# Nanobody variants against a GntR family regulator

The target is a GntR family transcriptional regulator from Bacteroidales.

Target sequence: MEFKTERPIYRQIADYCFARILAGEWPPGSRIPSVRELAVMMTVNTHTVLKAFEFLQSHGIIAPRRGMGFYLTDDAPQRIAATRREDFFSSTVPALAEEMRLLGITPDQLLEALAATTATVHN

Starting nanobody, numbered sequentially rather than by an antibody scheme: EVQLLESGGGEVQPGGSLRLSCAASGFIFSYLFMHWYRQAPGKQREWVSTINDNGYTNYAESVKGRFTISRDNAKNTLYLQMSSLRAEDTAVYYCAQVNSLIGYTTVWGQGTLVTVKP

Co-folded model of the target and the binder:
Amino acid sequence: MEFKTERPIYRQIADYCFARILAGEWPPGSRIPSVRELAVMMTVNTHTVLKAFEFLQSHGIIAPRRGMGFYLTDDAPQRIAATRREDFFSSTVPALAEEMRLLGITPDQLLEALAATTATVHN
Amino acid sequence: EVQLLESGGGEVQPGGSLRLSCAASGFIFSYLFMHWYRQAPGKQREWVSTINDNGYTNYAESVKGRFTISRDNAKNTLYLQMSSLRAEDTAVYYCAQVNSLIGYTTVWGQGTLVTVKP
């Protein structure tokens, strides 16, 4: 039996990068840490960091500059949002649907719970 | 079950063109990023191109200007138009997507071989 909620290591590295970018710790247009630097920082092999960088590049978050490493794209925050939207539909929704099936929760019950949750105001 | 089936590979001369197709089923195609990867003999798979759900496209530097990714959401089909082909483009080409129902693994097709003759 596999644990279906755990992300692969390369996705966890990508999530780390998302957090640094969204917090402003890596400024727009700046060089991000190299593959080797991240591998040391996160105690992972360089192959895994390369896979994370391929993911970030394919999603338009970073781009190579020849001989100078990888840099943030100007629209990296928008690309992170698009990536999270895809993850919601490709991962979160199917996982939720399976749990609803196992527990006998209907779509209407879910919609009622979501409406109540978003309408809740804490005092 | 998610299924991806590539087609359109073949032999071509340098400078030639090919169009690859990927038929997809078992998921809501229109919400997902779709990708092309390739694997040359003795090398690791490498990313080639990505198209997102809104039509944003991105390409590996080695193929920019020569390859065009596109999708037809009505037909659940991904395409790769390859032109100005070079010997180094020789590889098995795979379409790919993430399928959350089997964890965060990339789902691969069986691949289609592209051979650019010297």

Every structure and binding effect described here is computed, not measured.

## 1. L32N+T50S+Y104N

Problem: How does L32N+T50S+Y104N compare with the starting nanobody?

Solution: It is expected to be a far weaker binder. Originally, Leu32 in CDR1 rests on target Ser90, Thr50 in CDR2 on target Ser58, and Tyr104 in CDR3 on target Arg7, Pro8 and Ser91. The variant cannot be placed reliably, and no single mutation can be blamed.

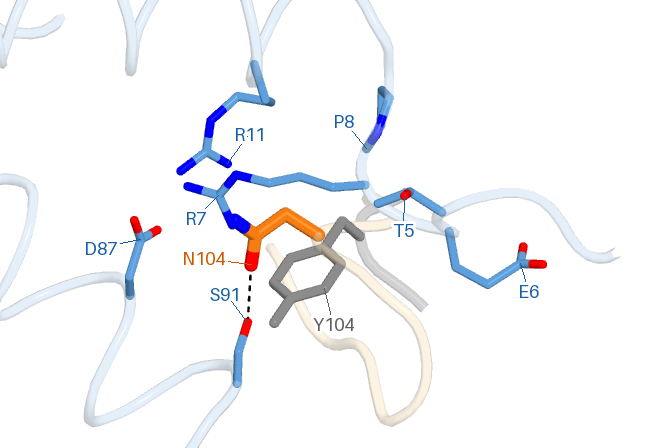
Y104N near target Arg7, Pro8 and Ser91, with the old side chain gray, the new one orange and target residues blue. Dashes in these pictures mark polar contacts in a single prediction; only those that persist from model to model count as bonds in the text.

## 2. L32S

Problem: What does L32S alone do to the starting design?

Solution: Predicted binding is much weaker. With no dependable pose, the new contacts are unknown, but serine may be too short to replace leucine's packing against target Ser90.

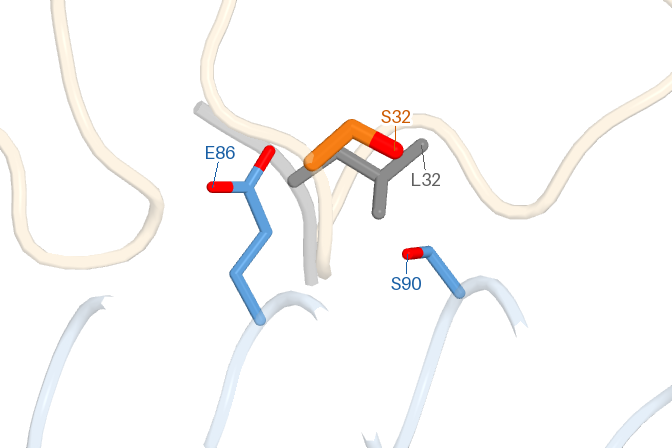
L32S beside target Glu86 and Ser90.

## 3. F33R

Problem: How does the starting design respond to F33R in CDR1?

Solution: A far weaker binder is expected. Phe33 lies against target His59, Ala82 and Glu86, and its backbone hydrogen-bonds to Glu86. The variant's pose is uncertain, but a flexible, charged arginine plausibly fits poorly where a flat ring sat.

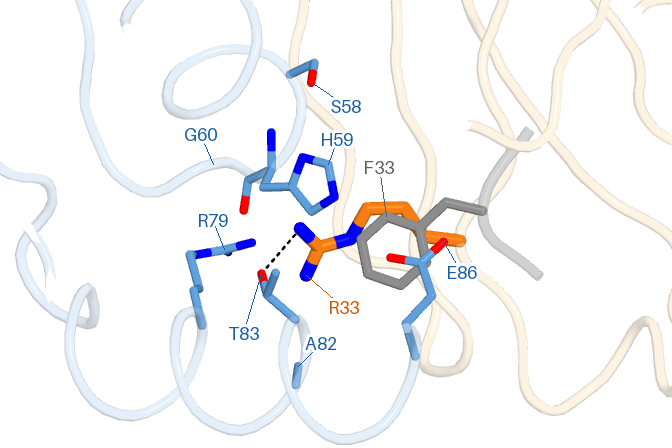
F33R among target His59, Ala82 and Glu86.

## 4. Y31R+Y104L+T106F

Problem: What follows from Y31R+Y104L+T106F in the starting design?

Solution: This variant is expected to bind much more weakly. It removes the rings of Tyr31, which touches target Phe89, and Tyr104, which covers target Arg7, Pro8 and Ser91. Thr106 in CDR3 has no lasting contact to lose. Lost aromatic packing could be responsible, though no trustworthy pose emerges.

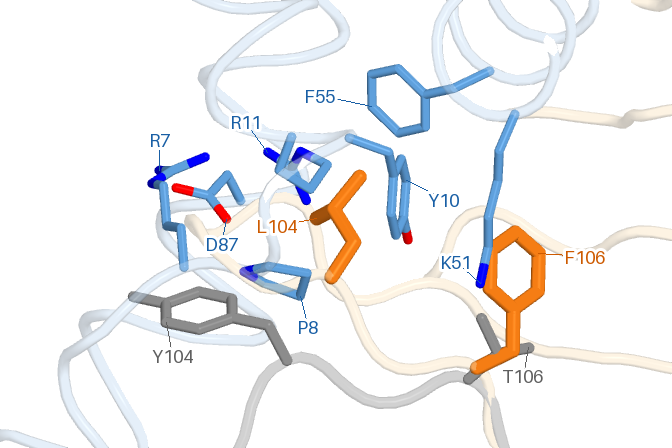
Y104L+T106F laid onto the earlier design's pose, near target Arg7, Pro8, Tyr10 and Arg11.

## 5. L101N

Problem: What is the effect of L101N in CDR3 of the starting design?

Solution: The variant is expected to be a stronger binder and becomes the current lead. Leu101 touched target Pro94, whereas Asn101 forms a backbone-to-backbone hydrogen bond with target Ser90. Since that bond does not use the side chain, asparagine may help indirectly, by letting the loop settle differently.

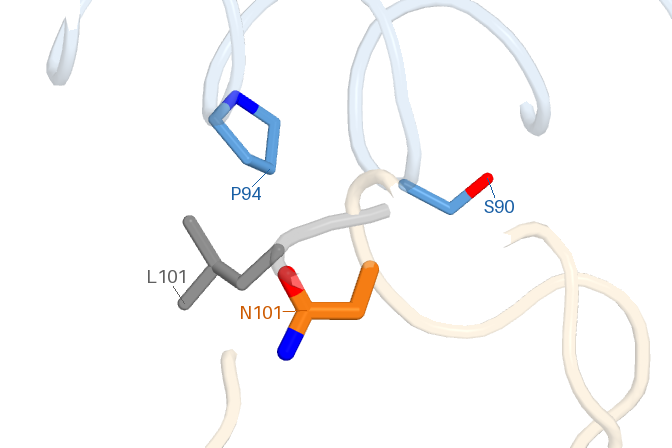
L101N with target Ser90 and Pro94.

## 6. N52H+N54D

Problem: How does the current lead fare with N52H+N54D in CDR2?

Solution: Stronger binding is predicted, and both mutations join L101N in the current lead. Asn52 only grazed target Arg79 and Ala82, while His52 packs against target His59 and Arg79 and hydrogen-bonds to the latter. Asp54 forms a salt bridge with the same arginine, where Asn54 had no stable partner. Binder Leu32 also gains contact with target Glu86. Complementing the arginine's positive charge probably helps, but the two mutations' shares cannot be separated.

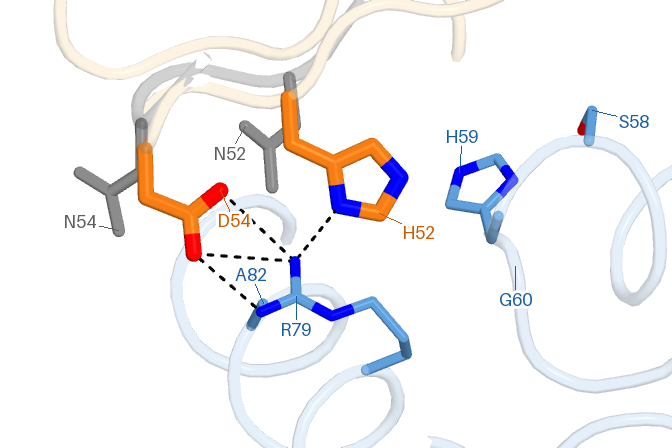
N52H+N54D near target His59, Arg79 and Ala82.

## 7. L32V+D54G+Y104E

Problem: Where does L32V+D54G+Y104E stand against the current lead?

Solution: It is expected to be a much weaker binder. Val32 still meets target Glu86 and Ser90 but misses Phe89, and Gly54 loses the salt bridge to target Arg79. Glu104 keeps none of tyrosine's packing against target Arg7, Pro8, Arg11 and Ser91. Binder Asn101 also loses its backbone bond, and new packing by Asn101 and Thr105 apparently fails to compensate.

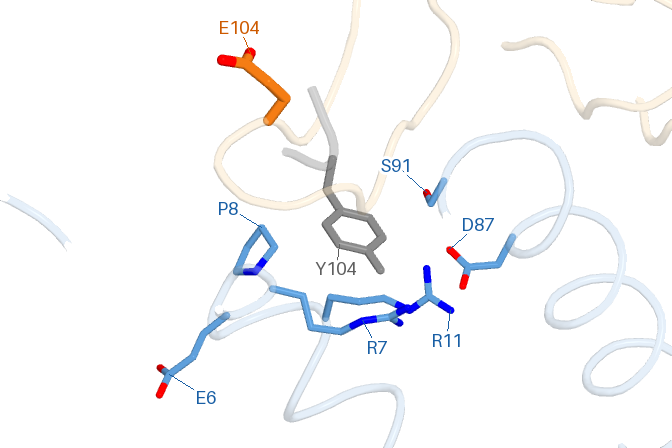
Y104E near target Arg7, Pro8, Arg11 and Ser91.

## 8. F33R

Problem: What happens when F33R is made in the current lead?

Solution: Again, a far weaker binder is expected. Here Phe33 nestles among target His59, Ala82, Thr83 and Glu86, and the arginine variant has no reliable pose. The same result in both backgrounds suggests that the ring is an anchor.

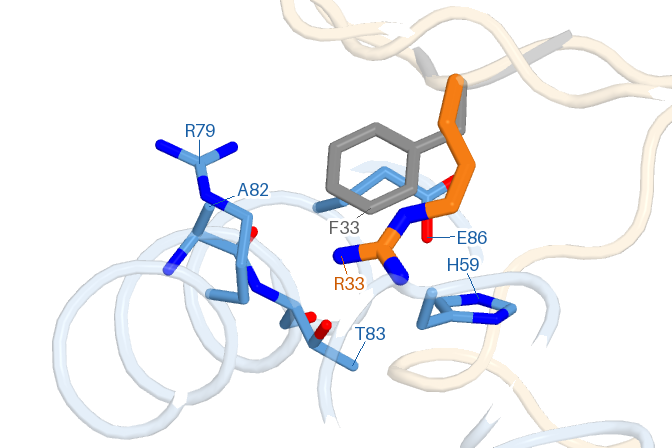
F33R laid onto the earlier design's pose, among target His59, Ala82, Thr83 and Glu86.

## 9. F33S+I102M

Problem: How does F33S+I102M affect the current lead?

Solution: Predicted binding falls sharply. Ser33 keeps the backbone bond to target Glu86 and adds another hydrogen bond to it, but the ring's packing is gone. In CDR3, Met102 loses isoleucine's contacts with target Pro94, Ala95 and Glu98. Binder His52 and Asn101 lose hydrogen bonds too. New polar contacts seem a poor exchange for the packing, although either mutation may contribute.

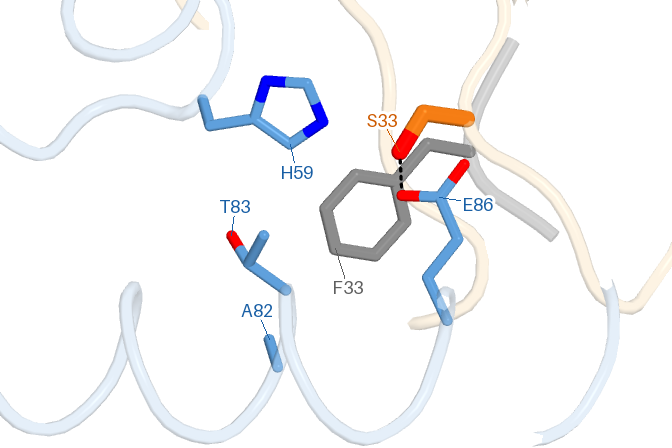
F33S with target His59, Ala82, Thr83 and Glu86.

## 10. N58F+S100G+Y104H

Problem: What does N58F+S100G+Y104H do to the current lead?

Solution: The variant is expected to bind about equally well, so the current lead stays. In CDR2, Phe58 trades a hydrogen bond with the backbone of target Gln57 for packing against target Gly60 and Arg79. Gly100, like serine, only brushes target Ser90. His104 keeps most of tyrosine's packing and hydrogen-bonds to target Asp87 and Ser91. Binder Leu32 and Tyr56 lose some packing, so gains and losses may cancel.

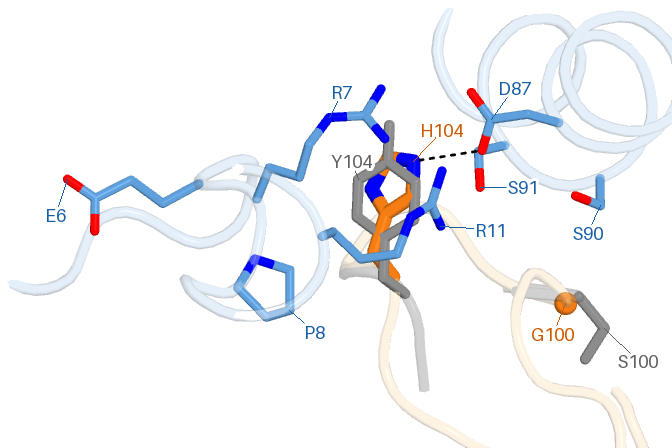
Y104H+S100G near target Arg7, Pro8, Asp87, Ser90 and Ser91.

## 11. L32R+Y56V+Y104E

Problem: How does L32R+Y56V+Y104E compare with the current lead?

Solution: It is expected to be a stronger binder, and all three mutations are carried forward. Arg32 leaves target Phe89 but still lies along Glu86 and Ser90, adding a salt bridge to Glu86. In CDR2, Val56 retains contact with target Arg79 but not Gly60. Glu104 replaces the ring's packing with a hydrogen bond to target Ser91.

The pose also shifts: binder Tyr37 now hydrogen-bonds to target Glu54, and binder His52 to the backbone of target Ser58, while binder Asn58 and Asn101 lose their bonds to the target backbone. Y104E also appeared in variant 7, so its effect may depend on the accompanying mutations.

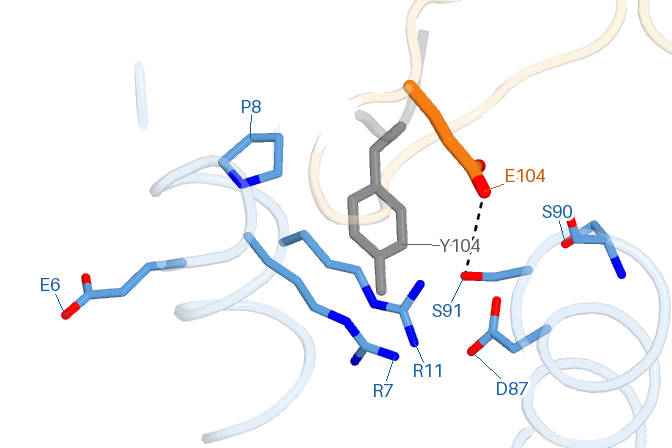
Y104E beside target Arg7, Pro8, Ser90 and Ser91.

## 12. D54S+I102K+G103A

Problem: What results from adding D54S+I102K+G103A to the current lead?

Solution: A weaker binder is expected. Ser54 cannot form the salt bridge to target Arg79. Ile102, in the shifted pose, lies on target Thr5, Glu6 and Arg7, whereas Lys102 reaches only Glu6. Binder position 103 makes no persistent contact either way. Hydrogen bonds from binder Tyr37, His52 and Asn101 also disappear, so the cost may be spread across the interface.

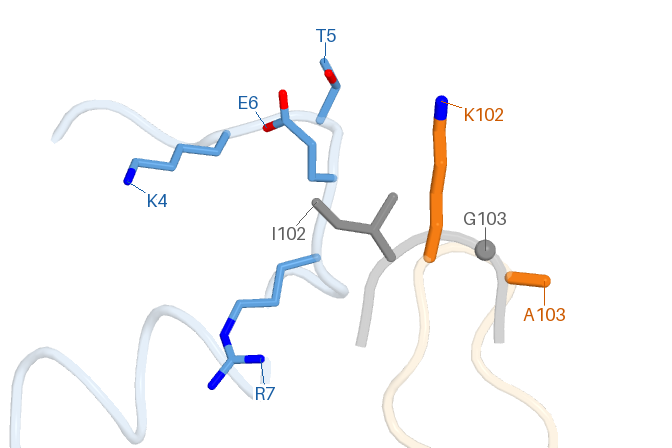
I102K+G103A near target Lys4, Thr5, Glu6 and Arg7.

## 13. R32L+V56S

Problem: How does the current lead respond to R32L+V56S?

Solution: Binding is predicted to weaken. Leu32 regains target Phe89 but forfeits the salt bridge to Glu86, and Ser56 hardly reaches target Arg79. Binder Asn99 gains hydrogen bonds while Tyr37, Asn101 and Glu104 lose theirs. The result is consistent with a useful charge at position 32, though V56S could also account for it.

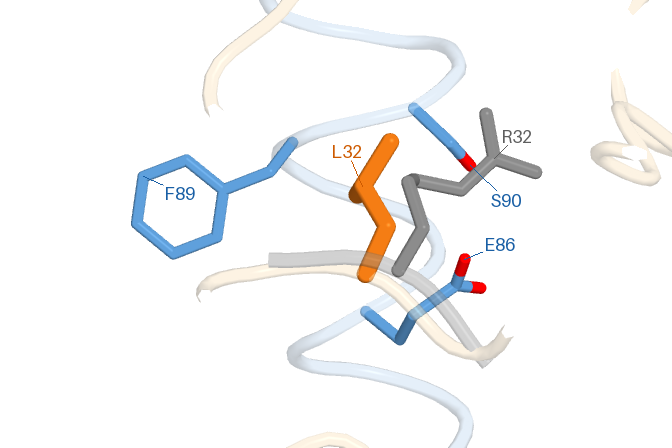
R32L with target Glu86, Phe89 and Ser90.

## 14. H52N+N58Q

Problem: What is the effect of H52N+N58Q on the current lead?

Solution: This variant is expected to be a far weaker binder. His52 touched target His59 and hydrogen-bonded to target Arg79 and the Ser58 backbone, while Asn52 merely skims target Ala82. The neighboring salt bridge from binder Asp54 also breaks. Gln58 keeps contact with target Ser58 and adds Gly60, making position 52 the likelier cause, though it is not tested alone.

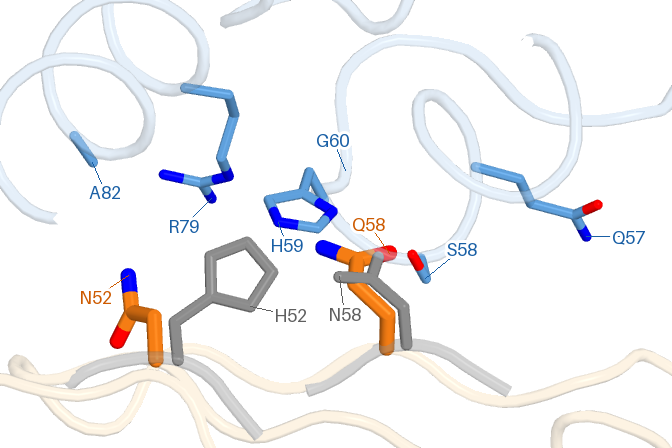
H52N+N58Q near target Ser58, His59, Gly60 and Arg79.

## 15. H52F+V56S

Problem: Where does H52F+V56S stand against the current lead?

Solution: It is expected to bind more weakly. Phe52 packs against target His59 and Arg79 but lacks histidine's hydrogen-bonding nitrogens. Ser56 swaps packing for a hydrogen bond to target Arg79, and binder Thr50 and Asn58 gain bonds to the target backbone. However, binder Asp54 loses its salt bridge and Tyr37 its hydrogen bond. A ring alone may be insufficient at position 52, though V56S clouds that inference.

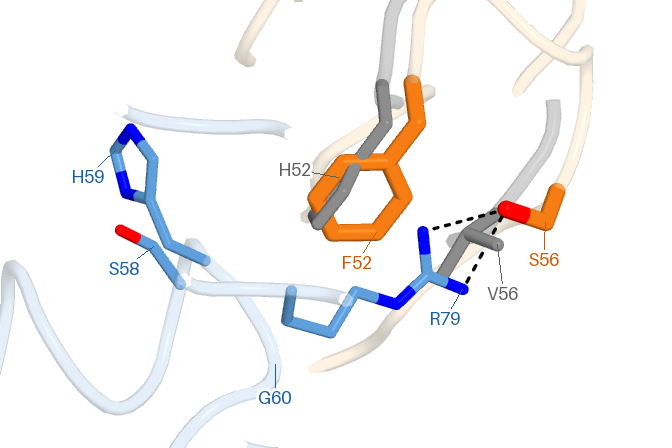
H52F+V56S among target Ser58, His59, Gly60 and Arg79.

## What this target wants from a binder

The best design overall is variant 11, which carries L32R+N52H+N54D+Y56V+L101N+Y104E and is expected to be a far stronger binder than the start.

Final sequence: EVQLLESGGGEVQPGGSLRLSCAASGFIFSYRFMHWYRQAPGKQREWVSTIHDDGVTNYAESVKGRFTISRDNAKNTLYLQMSSLRAEDTAVYYCAQVNSNIGETTVWGQGTLVTVKP

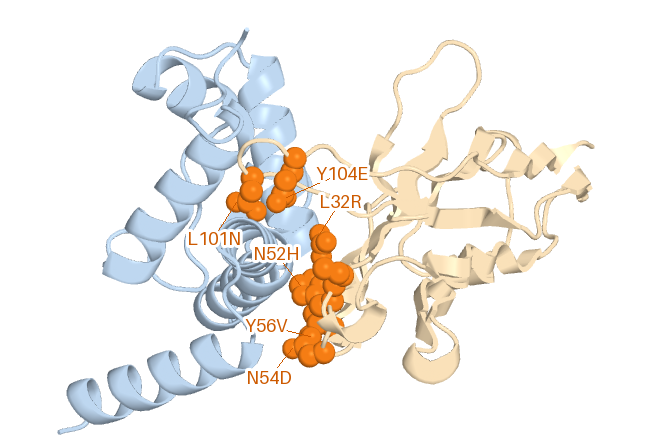
The final complex, with the target pale blue, the binder pale orange and side chains that differ from the start as orange spheres.

In CDR1, the predictions favor phenylalanine at position 33, against target His59, Ala82 and Glu86. Position 32 appears to need a long side chain, with arginine also able to pair with target Glu86. Binder Tyr31 covers target Phe89.

In CDR2, they favor surrounding target Arg79 with a hydrogen-bonding ring at 52, a negative charge at 54 and a packing side chain such as valine at 56. Nearby, framework Tyr37 and Trp47 engage the target helix bearing Glu54.

In CDR3, they favor asparagine over leucine at 101. In the final pose, binder Ser100, Asn101 and Glu104 hydrogen-bond to target Arg11, Arg7 and Ser91 respectively, while Ile102 lies along the target loop from Thr5 to Arg7. Position 104 need not be aromatic.

The predictions argue most directly against arginine at 33 and serine at 32. From combined mutations, they also discourage serine at 33 or 56, replacing His52 or Ile102, and breaking the salt bridge between binder Asp54 and target Arg79.